A valine on an exposed strand gave this site its character, offering a partner both a hydrophobic side chain and a backbone available for hydrogen bonding. It belonged to the target, a ribosomal subunit interface protein from Bacteroidota, and the binder was a nanobody. All structures and outcomes described here were computed predictions rather than laboratory measurements.

Target sequence: MPETKFHIELSIKTTHDFECYGKFMLGCIRKFANSLFQKMKGNKKVDDQTILKLEFVETRNDLPVNVQVISCSLEQLAENCRTVTKEIFKFYNLEKS

Starting nanobody: QVQLQESGGGLVQPGGSLRLSCAASGRIDSNSKMSWFRQAPGKEREFVATAGYSPRGIFYADSVQGRFTVSRDNAKNTVYLQMNSLKPEDTAVYYCAIRTYEGEGIYRIYWGQGTQVTVSS

Predicted starting complex, target first:
């Protein structure tokens, strides 16, 4: 049975609420997922002025159990997307264990 | 720091309806999500429905789509679950949950104590 999984959601503020417009599935390896999220550029302060955020979600059987968040600029989002893509490729295609 | 109070559970015959309510203490803003989960005997807790601060943040599990309606009264910090066309498979303890921003890049998830819904003839 699947148990613990990780993903990063990209959320953008619309008229009254944040909506998810992107998701990176990170798999089930906590050490990899945690180290990847720690490489994301952004600010832990999320307030009424925040329009872009990345949410790091740990799920167990699709139930969210931990959620961390950063806000970021468009420039930081672009850098973060490059980092996520590179690290996923490296971990799952080059680091066979 | 956040308390949730659920109500509205009970015993109902198949095809019947129930309306669950969950009132949250504290201020609720556009960063919060209020959700319903359920846990049937011998099964793991599963997602039912979620309500973001606006109607565009409403989502349902496939198993309840079209039968259940979630709504939210932001002035009362209350989420509702209208359950229609109830089936024996809907028998479960229903839990309310709220995800709130706690600062320092952390969302915190608070859970209610649950309310029993039993669908049997």
């Amino acid at each position: 049975m699947p148990e613990t999984k990780f993903h990063i959601e990209l959320s953008i503020k619309t008229t009254h609420d944040f909506e998810c417009y992107g998701k990176f599935m990170l798999g089930c390896i906590r050490k990899f997922a945690n180290s990847l999220f720690q490489k994301m550029k952004g600010n832990k302060k999320v307030d009424d002025q925040t329009i872009l955020k990345l949410e790091f979600v740990e799920t167990r059987n699709d139930l969210p159990v931990n959620v961390q968040v950063i806000s970021c600029s468009l420039e930081q989002l672009a850098e973060n997307c490059r980092t996520v893509t590179k690290e996923i490729f490296k971990f799952y295609n080059l680091e066979k264990s | 720091q956040v308390q949730l109070q659920e109500s509205g559970g009970g015993l109902v015959q198949p095809g019947g309806s129930l309306r669950l309510s969950c009132a949250a203490s504290g201020r609720i803003d556009s960063n919060s999500k209020m959700s319903w989960f359920r846990q049937a005997p011998g099964k793991e807790r599963e997602f039912v429905a979620t309500a973001g601060y606006s109607p565009r943040g409403i989502f349902y599990a496939d198993s309840v789509q079209g039968r259940f309606t979630v709504s939210r009264d932001n002035a009362k910090n209350t989420v509702y679950l209208q359950m229609n066309s109830l089936k024996p498979e809907d028998t479960a303890v229903y839990y309310c949950a709220i995800r709130t921003y706690e600062g320092e890049g952390i969302y915190r998830i608070y859970w209610g104590q649950g309310t029993q819904v039993t669908v049997s003839s």

Numbering is sequential along each chain rather than by an antibody scheme, and residues are the binder's unless assigned to the target. At the start, CDR3 lay along target P64 to V69, CDR2 reached target D17 and E19, and the framework covered target L63. Each mutant was built on and compared with the template, the best design up to that point.

## Mutant 1

S30D+R56T+R99Y+E104Y was far inferior by the score. In the template, R56 in CDR2 and R99 in CDR3 formed salt bridges with target E19 and E55, respectively, while S30 and E104 made little or no contact. Removing both positive charges may have hurt, but the mutant could not be placed reliably on the target.

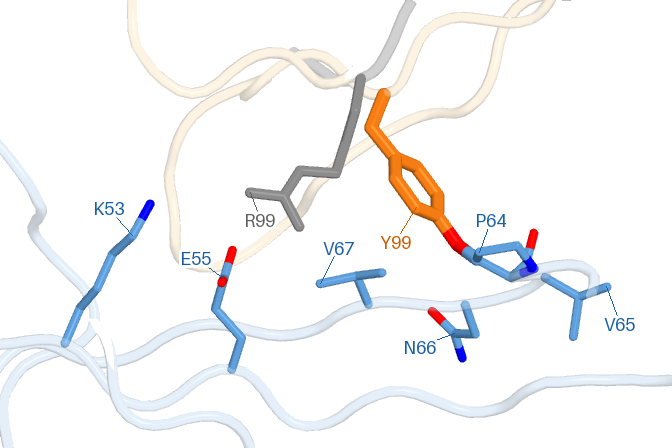
R99Y is shown with the old side chain gray, the new one orange, and target residues, including K53, E55 and V67, blue. Each close-up shows one of several predicted models, with close polar atoms joined by dashes; the discussion ignores those that don't recur across predictions.

## Mutant 2

S54H+G105E+Y107M was predicted to be very harmful. S54 had contacted target D17, while G105 and Y107 had paired their backbones with target V69 and V67. No dependable complex emerged; losing glycine's flexibility or tyrosine's broad ring plausibly disturbed that pairing.

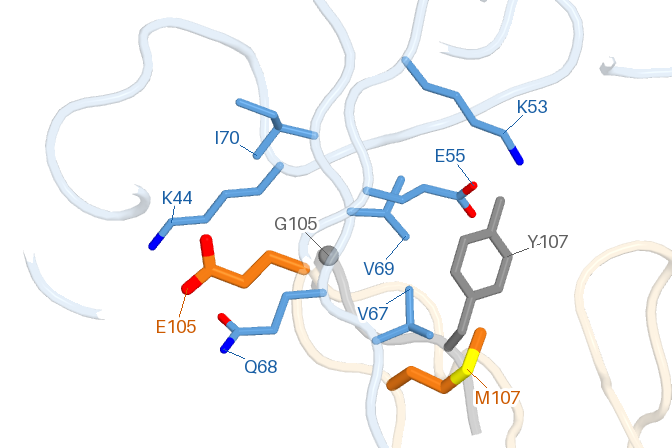
Y107M and G105E appear beside target K44, V67 and V69.

## Mutant 3

By the score, S30P+G52N+R56Y+G105I was markedly inferior. It removed the R56 salt bridge and put a branched side chain where G105 had made backbone hydrogen bonds with target K44 and V69. Either could have mattered, but the binding geometry was uncertain.

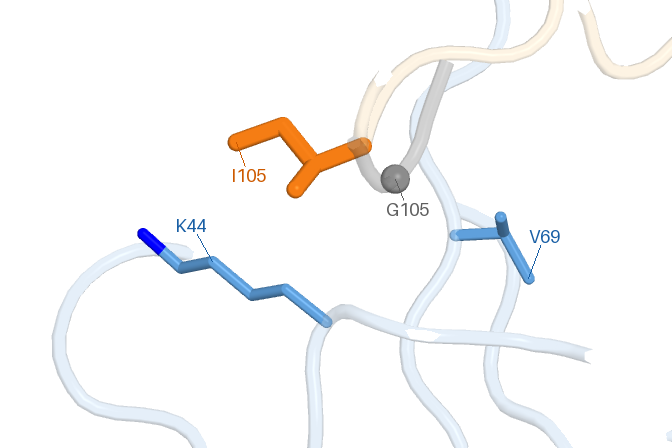
G105I is drawn with target K44 and V69.

## Mutant 4

The pair R99W+Y107I was predicted to be severely harmful. Both original residues had engaged target E55, and Y107 had also rested against target V67 and V69. Isoleucine perhaps could not cover that mixed polar and nonpolar surface, though there was no trustworthy structure to check.

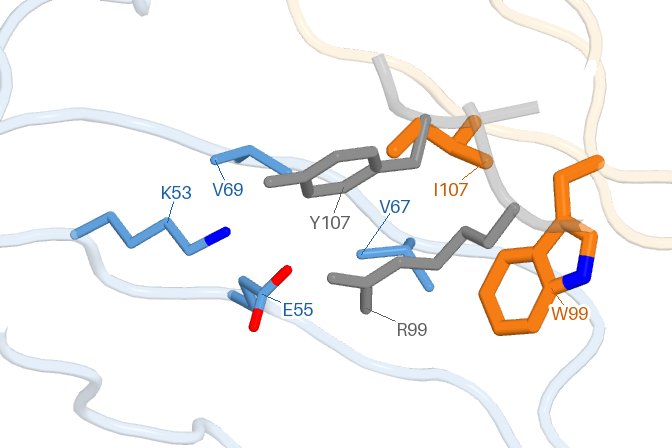
Y107I and R99W are shown near target K53, E55, V67 and V69.

## Mutant 5

I58A+I106Y was superior by the score and became the template. Position 58 in CDR2 made no lasting contact before or after. Y106 lay against target Q68, as isoleucine had, and neighbouring Y107 gained a hydrogen bond to target E55. A small adjustment of CDR3 may have helped, but neither replacement was tested alone.

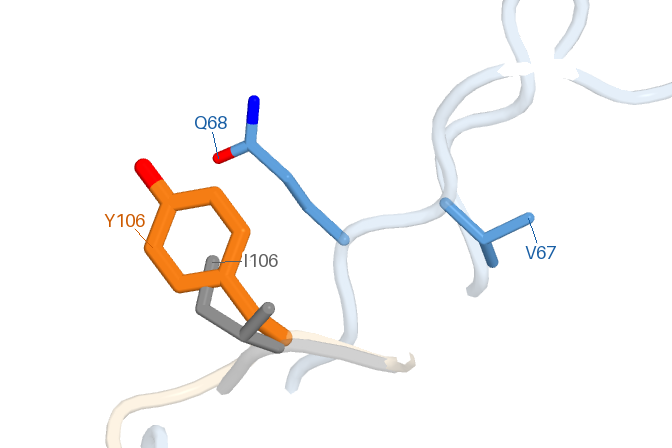
I106Y appears with target V67 and Q68.

## Mutant 6

R99Y+I109W was predicted to be strongly harmful. It gave up the salt bridge to target E55 and enlarged the CDR3 side chain that had met target P64 and V65. Without a credible placement, the two effects could not be separated.

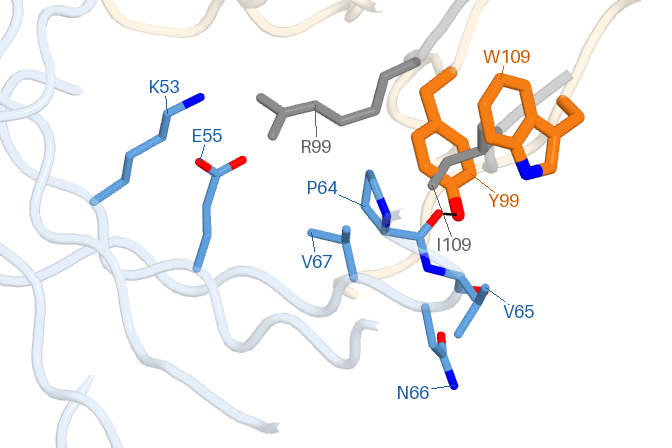
R99Y and I109W are drawn with target E55, P64, V65 and V67.

## Mutant 7

Y101R+Y106I+I109W was predicted to be helpful, and all three replacements were carried forward. W109 kept the packing against target P64 and V65 and added a backbone hydrogen bond to the latter, while R99, E104 and W111 gained contact with target V67, K44 and L63, respectively.

In exchange, position 101 left the interface, position 106 lost target Q68, and S54, G105 and Y107 gave up hydrogen bonds. Better pairing along the strand may have outweighed these losses.

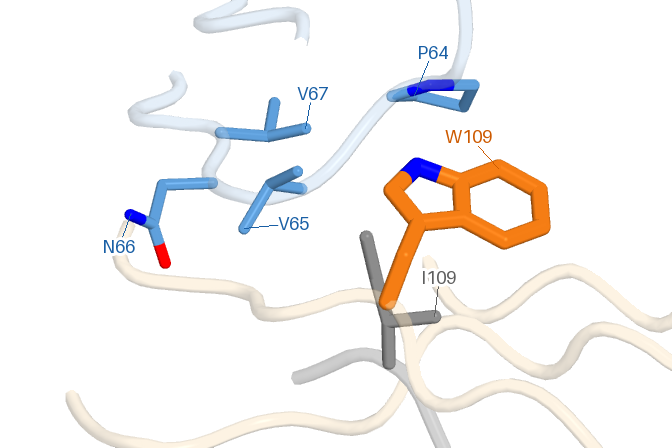
I109W is shown beside target P64, V65, N66 and V67.

## Mutant 8

Y107L+W109M proved far inferior to the new template by the score. The two aromatic residues had covered target V69, P64 and V65. Their replacements were still hydrophobic, yet no convincing complex formed, suggesting that shape and size mattered too.

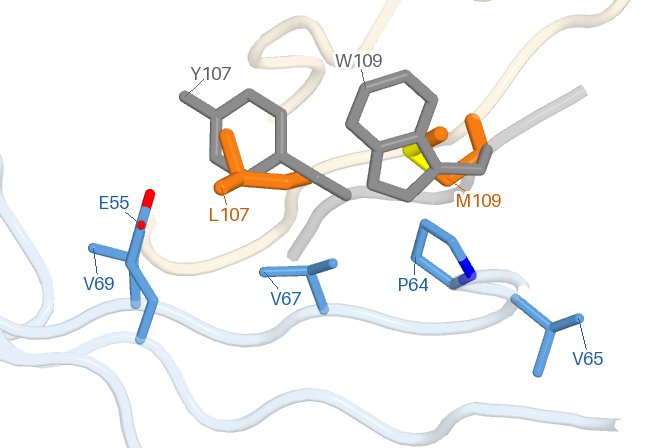
Y107L and W109M appear along target P64, V65, V67 and V69.

## Mutant 9

The prediction for S54G+G57S+R99Y was that it was very harmful. S54 and G57 had only grazed target H16 and D17, whereas R99 had paired with target E55 and touched target V67. The new arrangement was unresolved, leaving the cause open.

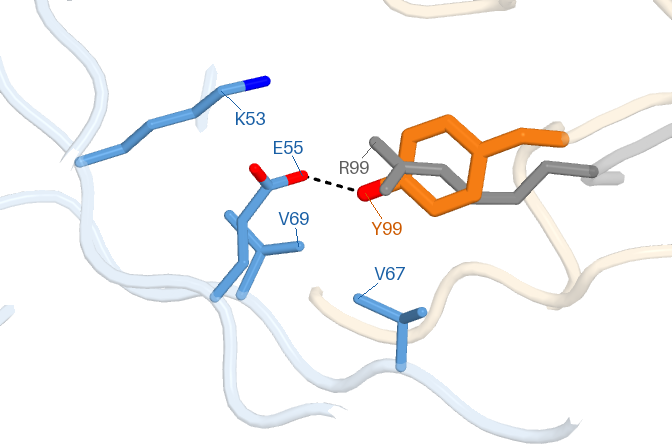
R99Y is drawn among target K53, E55, V67 and V69.

## Mutant 10

R99Y+I106S was also greatly inferior by the score. I106 had merely brushed target V67, so the loss of the R99 salt bridge, with nothing to compensate, was one possible cause. No reliable model of the complex supported a firmer reading.

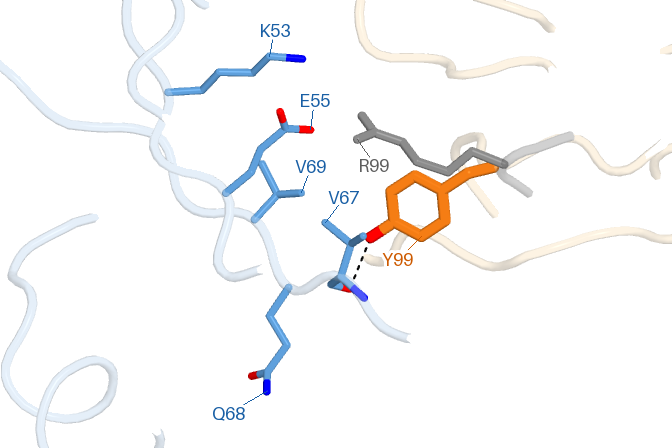
R99Y appears near target E55, V67 and Q68.

## Mutant 11

G57S+R99Y+E102L+W109T was predicted to be highly harmful. G57 and E102 had made little or no contact. Besides the lost salt bridge, threonine offered target P64 and V65 much less surface than tryptophan, which may explain why the binder found no clear position.

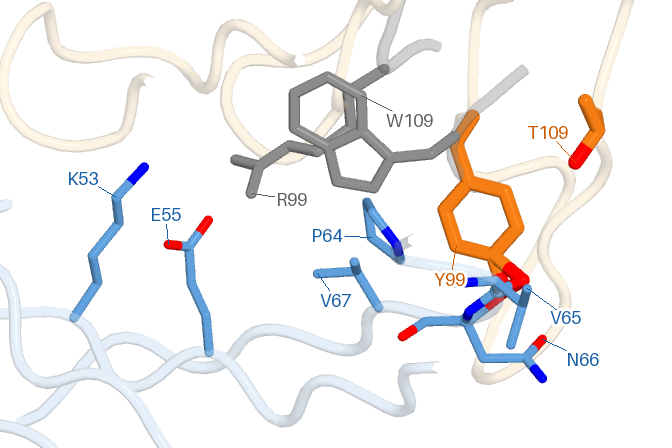
R99Y and W109T are shown with target E55, P64, V65 and V67.

## Mutant 12

S54G+P55D+R99Y+E102L was superior by the score and took over as the template. Y99 still rested on target V67, shedding both the salt bridge to target E55 and the repulsion from target K53. The other replacements made no persistent contact.

Elsewhere, K33 gained a salt bridge to target D17 and E104 reached target K45, although R108 approached the like-charged target R60 and N31, F37 and R56 lost contacts. Since R99Y had fared badly in other combinations, its effect apparently depended on the surrounding loops.

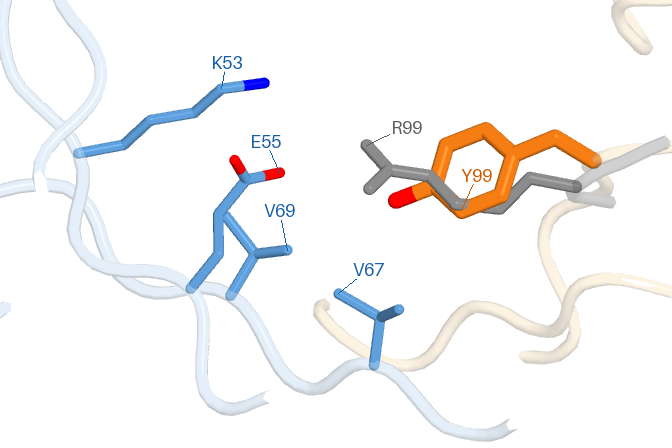
R99Y is seen beside target K53, E55, V67 and V69.

## Mutant 13

A58T+W109F was predicted to be very harmful. Position 58 stayed out of contact, and F109 kept the backbone bond to target V65 while touching target P64, V65 and V67. However, the binder shifted, parting K33 from target D17 and Y99 from target V67. The smaller ring may have fitted locally at the expense of the wider interface.

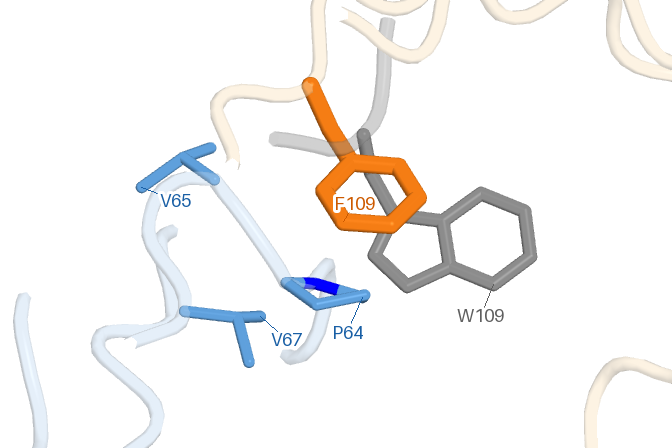
W109F appears with target P64, V65 and V67.

## Mutant 14

By the score, R56P+Y99R+Y107S was much inferior. In the template, R56 formed a salt bridge with target D17, and the tyrosines covered target V67 and V69. Losing that charge pair and both rings probably removed too much support, and no dependable placement remained.

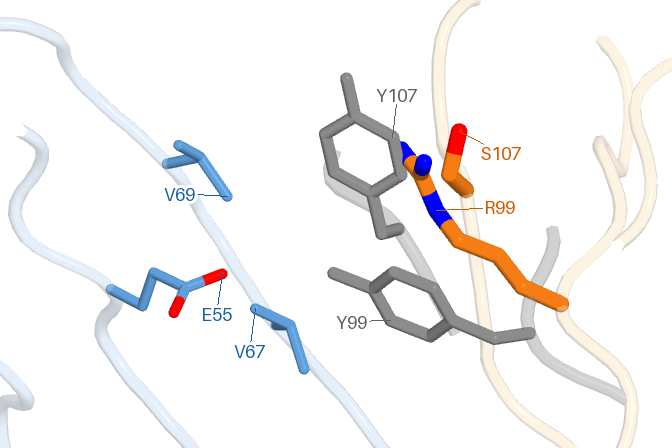
Y107S and Y99R are overlaid on the template's pose beside target E55, V67 and V69.

## Mutant 15

G54S+W109I, which restored two starting residues, was predicted to be strongly harmful. Position 54 remained off the interface, and I109 held target P64 and V65, backbone bond included. Again the binder moved and K33 lost target D17, suggesting that tryptophan's bulk helped orient this template.

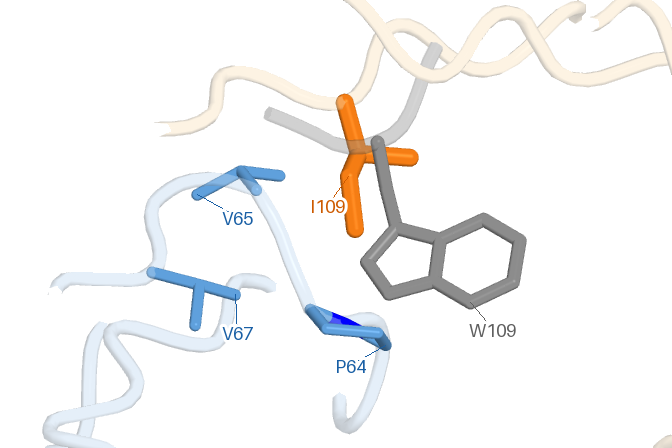
W109I is drawn against target P64, V65 and V67.

## Mutant 16

F59I+G105L+I106L+W109V came out far inferior by the score. It removed the rings that had lain on target H16 and P64, along with the glycine paired with target V69. The complex was too uncertain to single out a cause.

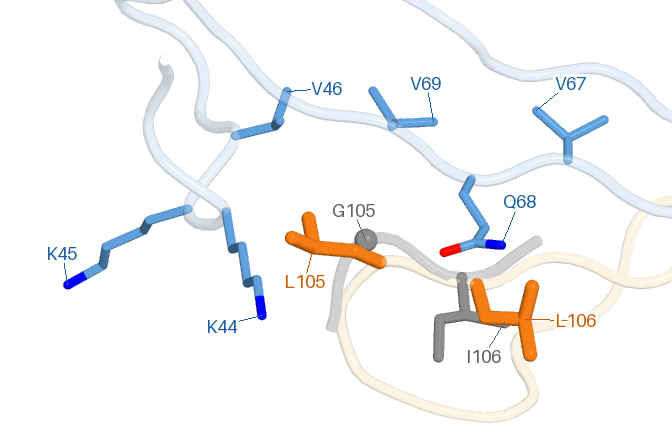
G105L and I106L are shown near target K44, V67, Q68 and V69.

## Mutant 17

R56K+F59Y+G105L+I106Y was predicted to be severely harmful. L105 kept its backbone bond and added packing against target K44 and V69, and Y106 hydrogen-bonded to target Q68. Yet E104 lost target K44 and K45, Y59 left target H16, and K56 traded the salt bridge with target D17 for a hydrogen bond to the backbone of target H16. The new contacts seemingly did not repay those displaced.

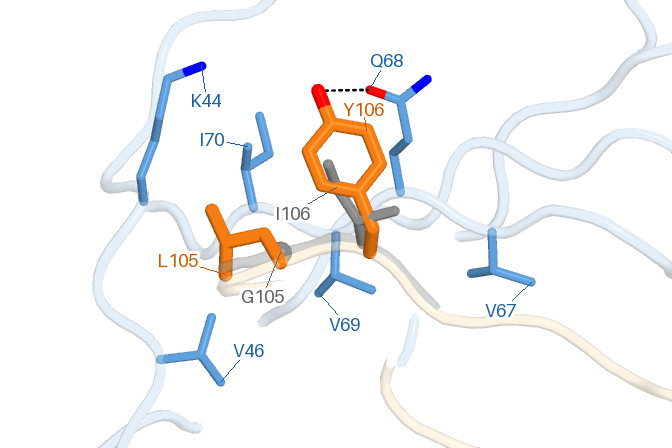
G105L and I106Y appear beside target K44, Q68 and V69.

## Mutant 18

Y53N+Y99F+I106S+Y107K was inferior by a wide margin in the score. Y53 had hydrogen-bonded to target D17, and Y107 had covered target V69. A charged lysine was probably a poor partner for that valine, although the new contacts could not be established.

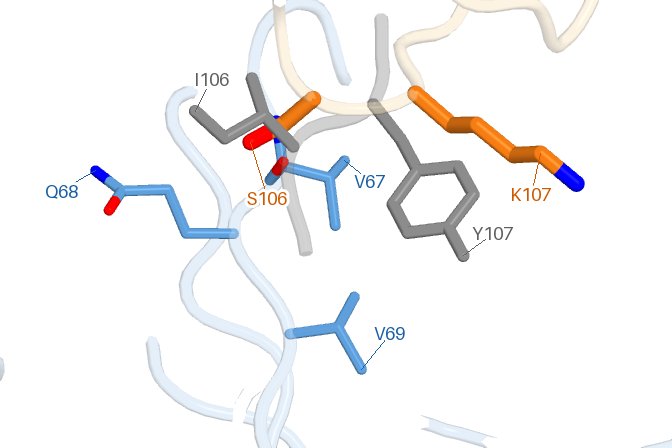
Y107K and I106S are superimposed on the template's pose with target V67, Q68 and V69.

## Mutant 19

F59Y+Y99F+Y107A was predicted to be very harmful. F99 still touched target V67, and A107 kept its backbone bond there, but position 107 no longer covered target V69 and Y59 lost target H16. Backbone pairing without the surrounding side-chain packing appeared insufficient.

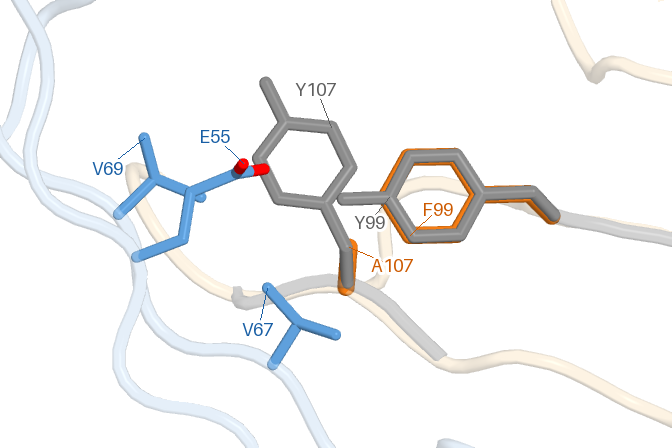
Y107A and Y99F are drawn with target E55, V67 and V69.

## The resulting design

Mutant 12 was the best overall, far superior to the start by the score and with a confidently predicted interface. Relative to the start, it carried S54G+P55D+I58A+R99Y+Y101R+E102L+I109W.

Final sequence: QVQLQESGGGLVQPGGSLRLSCAASGRIDSNSKMSWFRQAPGKEREFVATAGYGDRGAFYADSVQGRFTVSRDNAKNTVYLQMNSLKPEDTAVYYCAIYTRLGEGIYRWYWGQGTQVTVSS

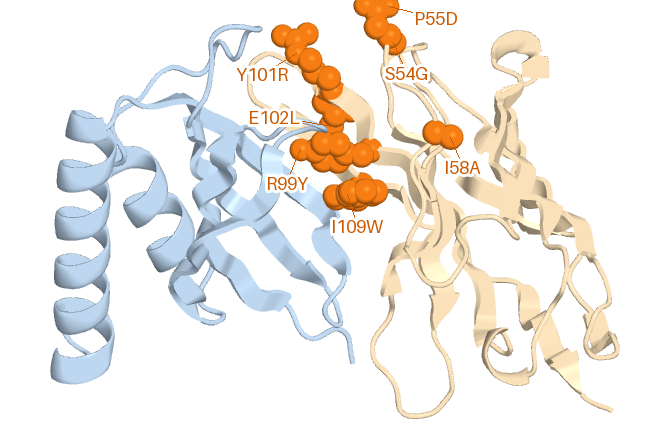
The whole final complex is shown with the target pale blue, the binder pale orange, and side chains that differ from the start as orange spheres.

## What the target wanted

The predictions favored a CDR3 running along the target strand, with the backbones of G105, Y107 and W109 bonded to target V69, V67 and V65, respectively. They also favored large aromatic side chains over this hydrophobic stretch: Y107 on target V69, W109 on target P64, and framework W111 on target L63 and P64. Position 99 could hold arginine for target E55 or tyrosine for target V67, depending on context. Around that core, the preferred design offered the positive K33 and R56 and the hydrogen-bonding Y53 to target D17, the F59 ring to target H16, and E104 to target K44 and K45.

The predictions argued against replacing Y107, giving G105 a bulky side chain, shrinking W109 or losing the salt bridges to target D17. Because replacements always came in groups, these preferences were inferred from recurring patterns rather than isolated tests.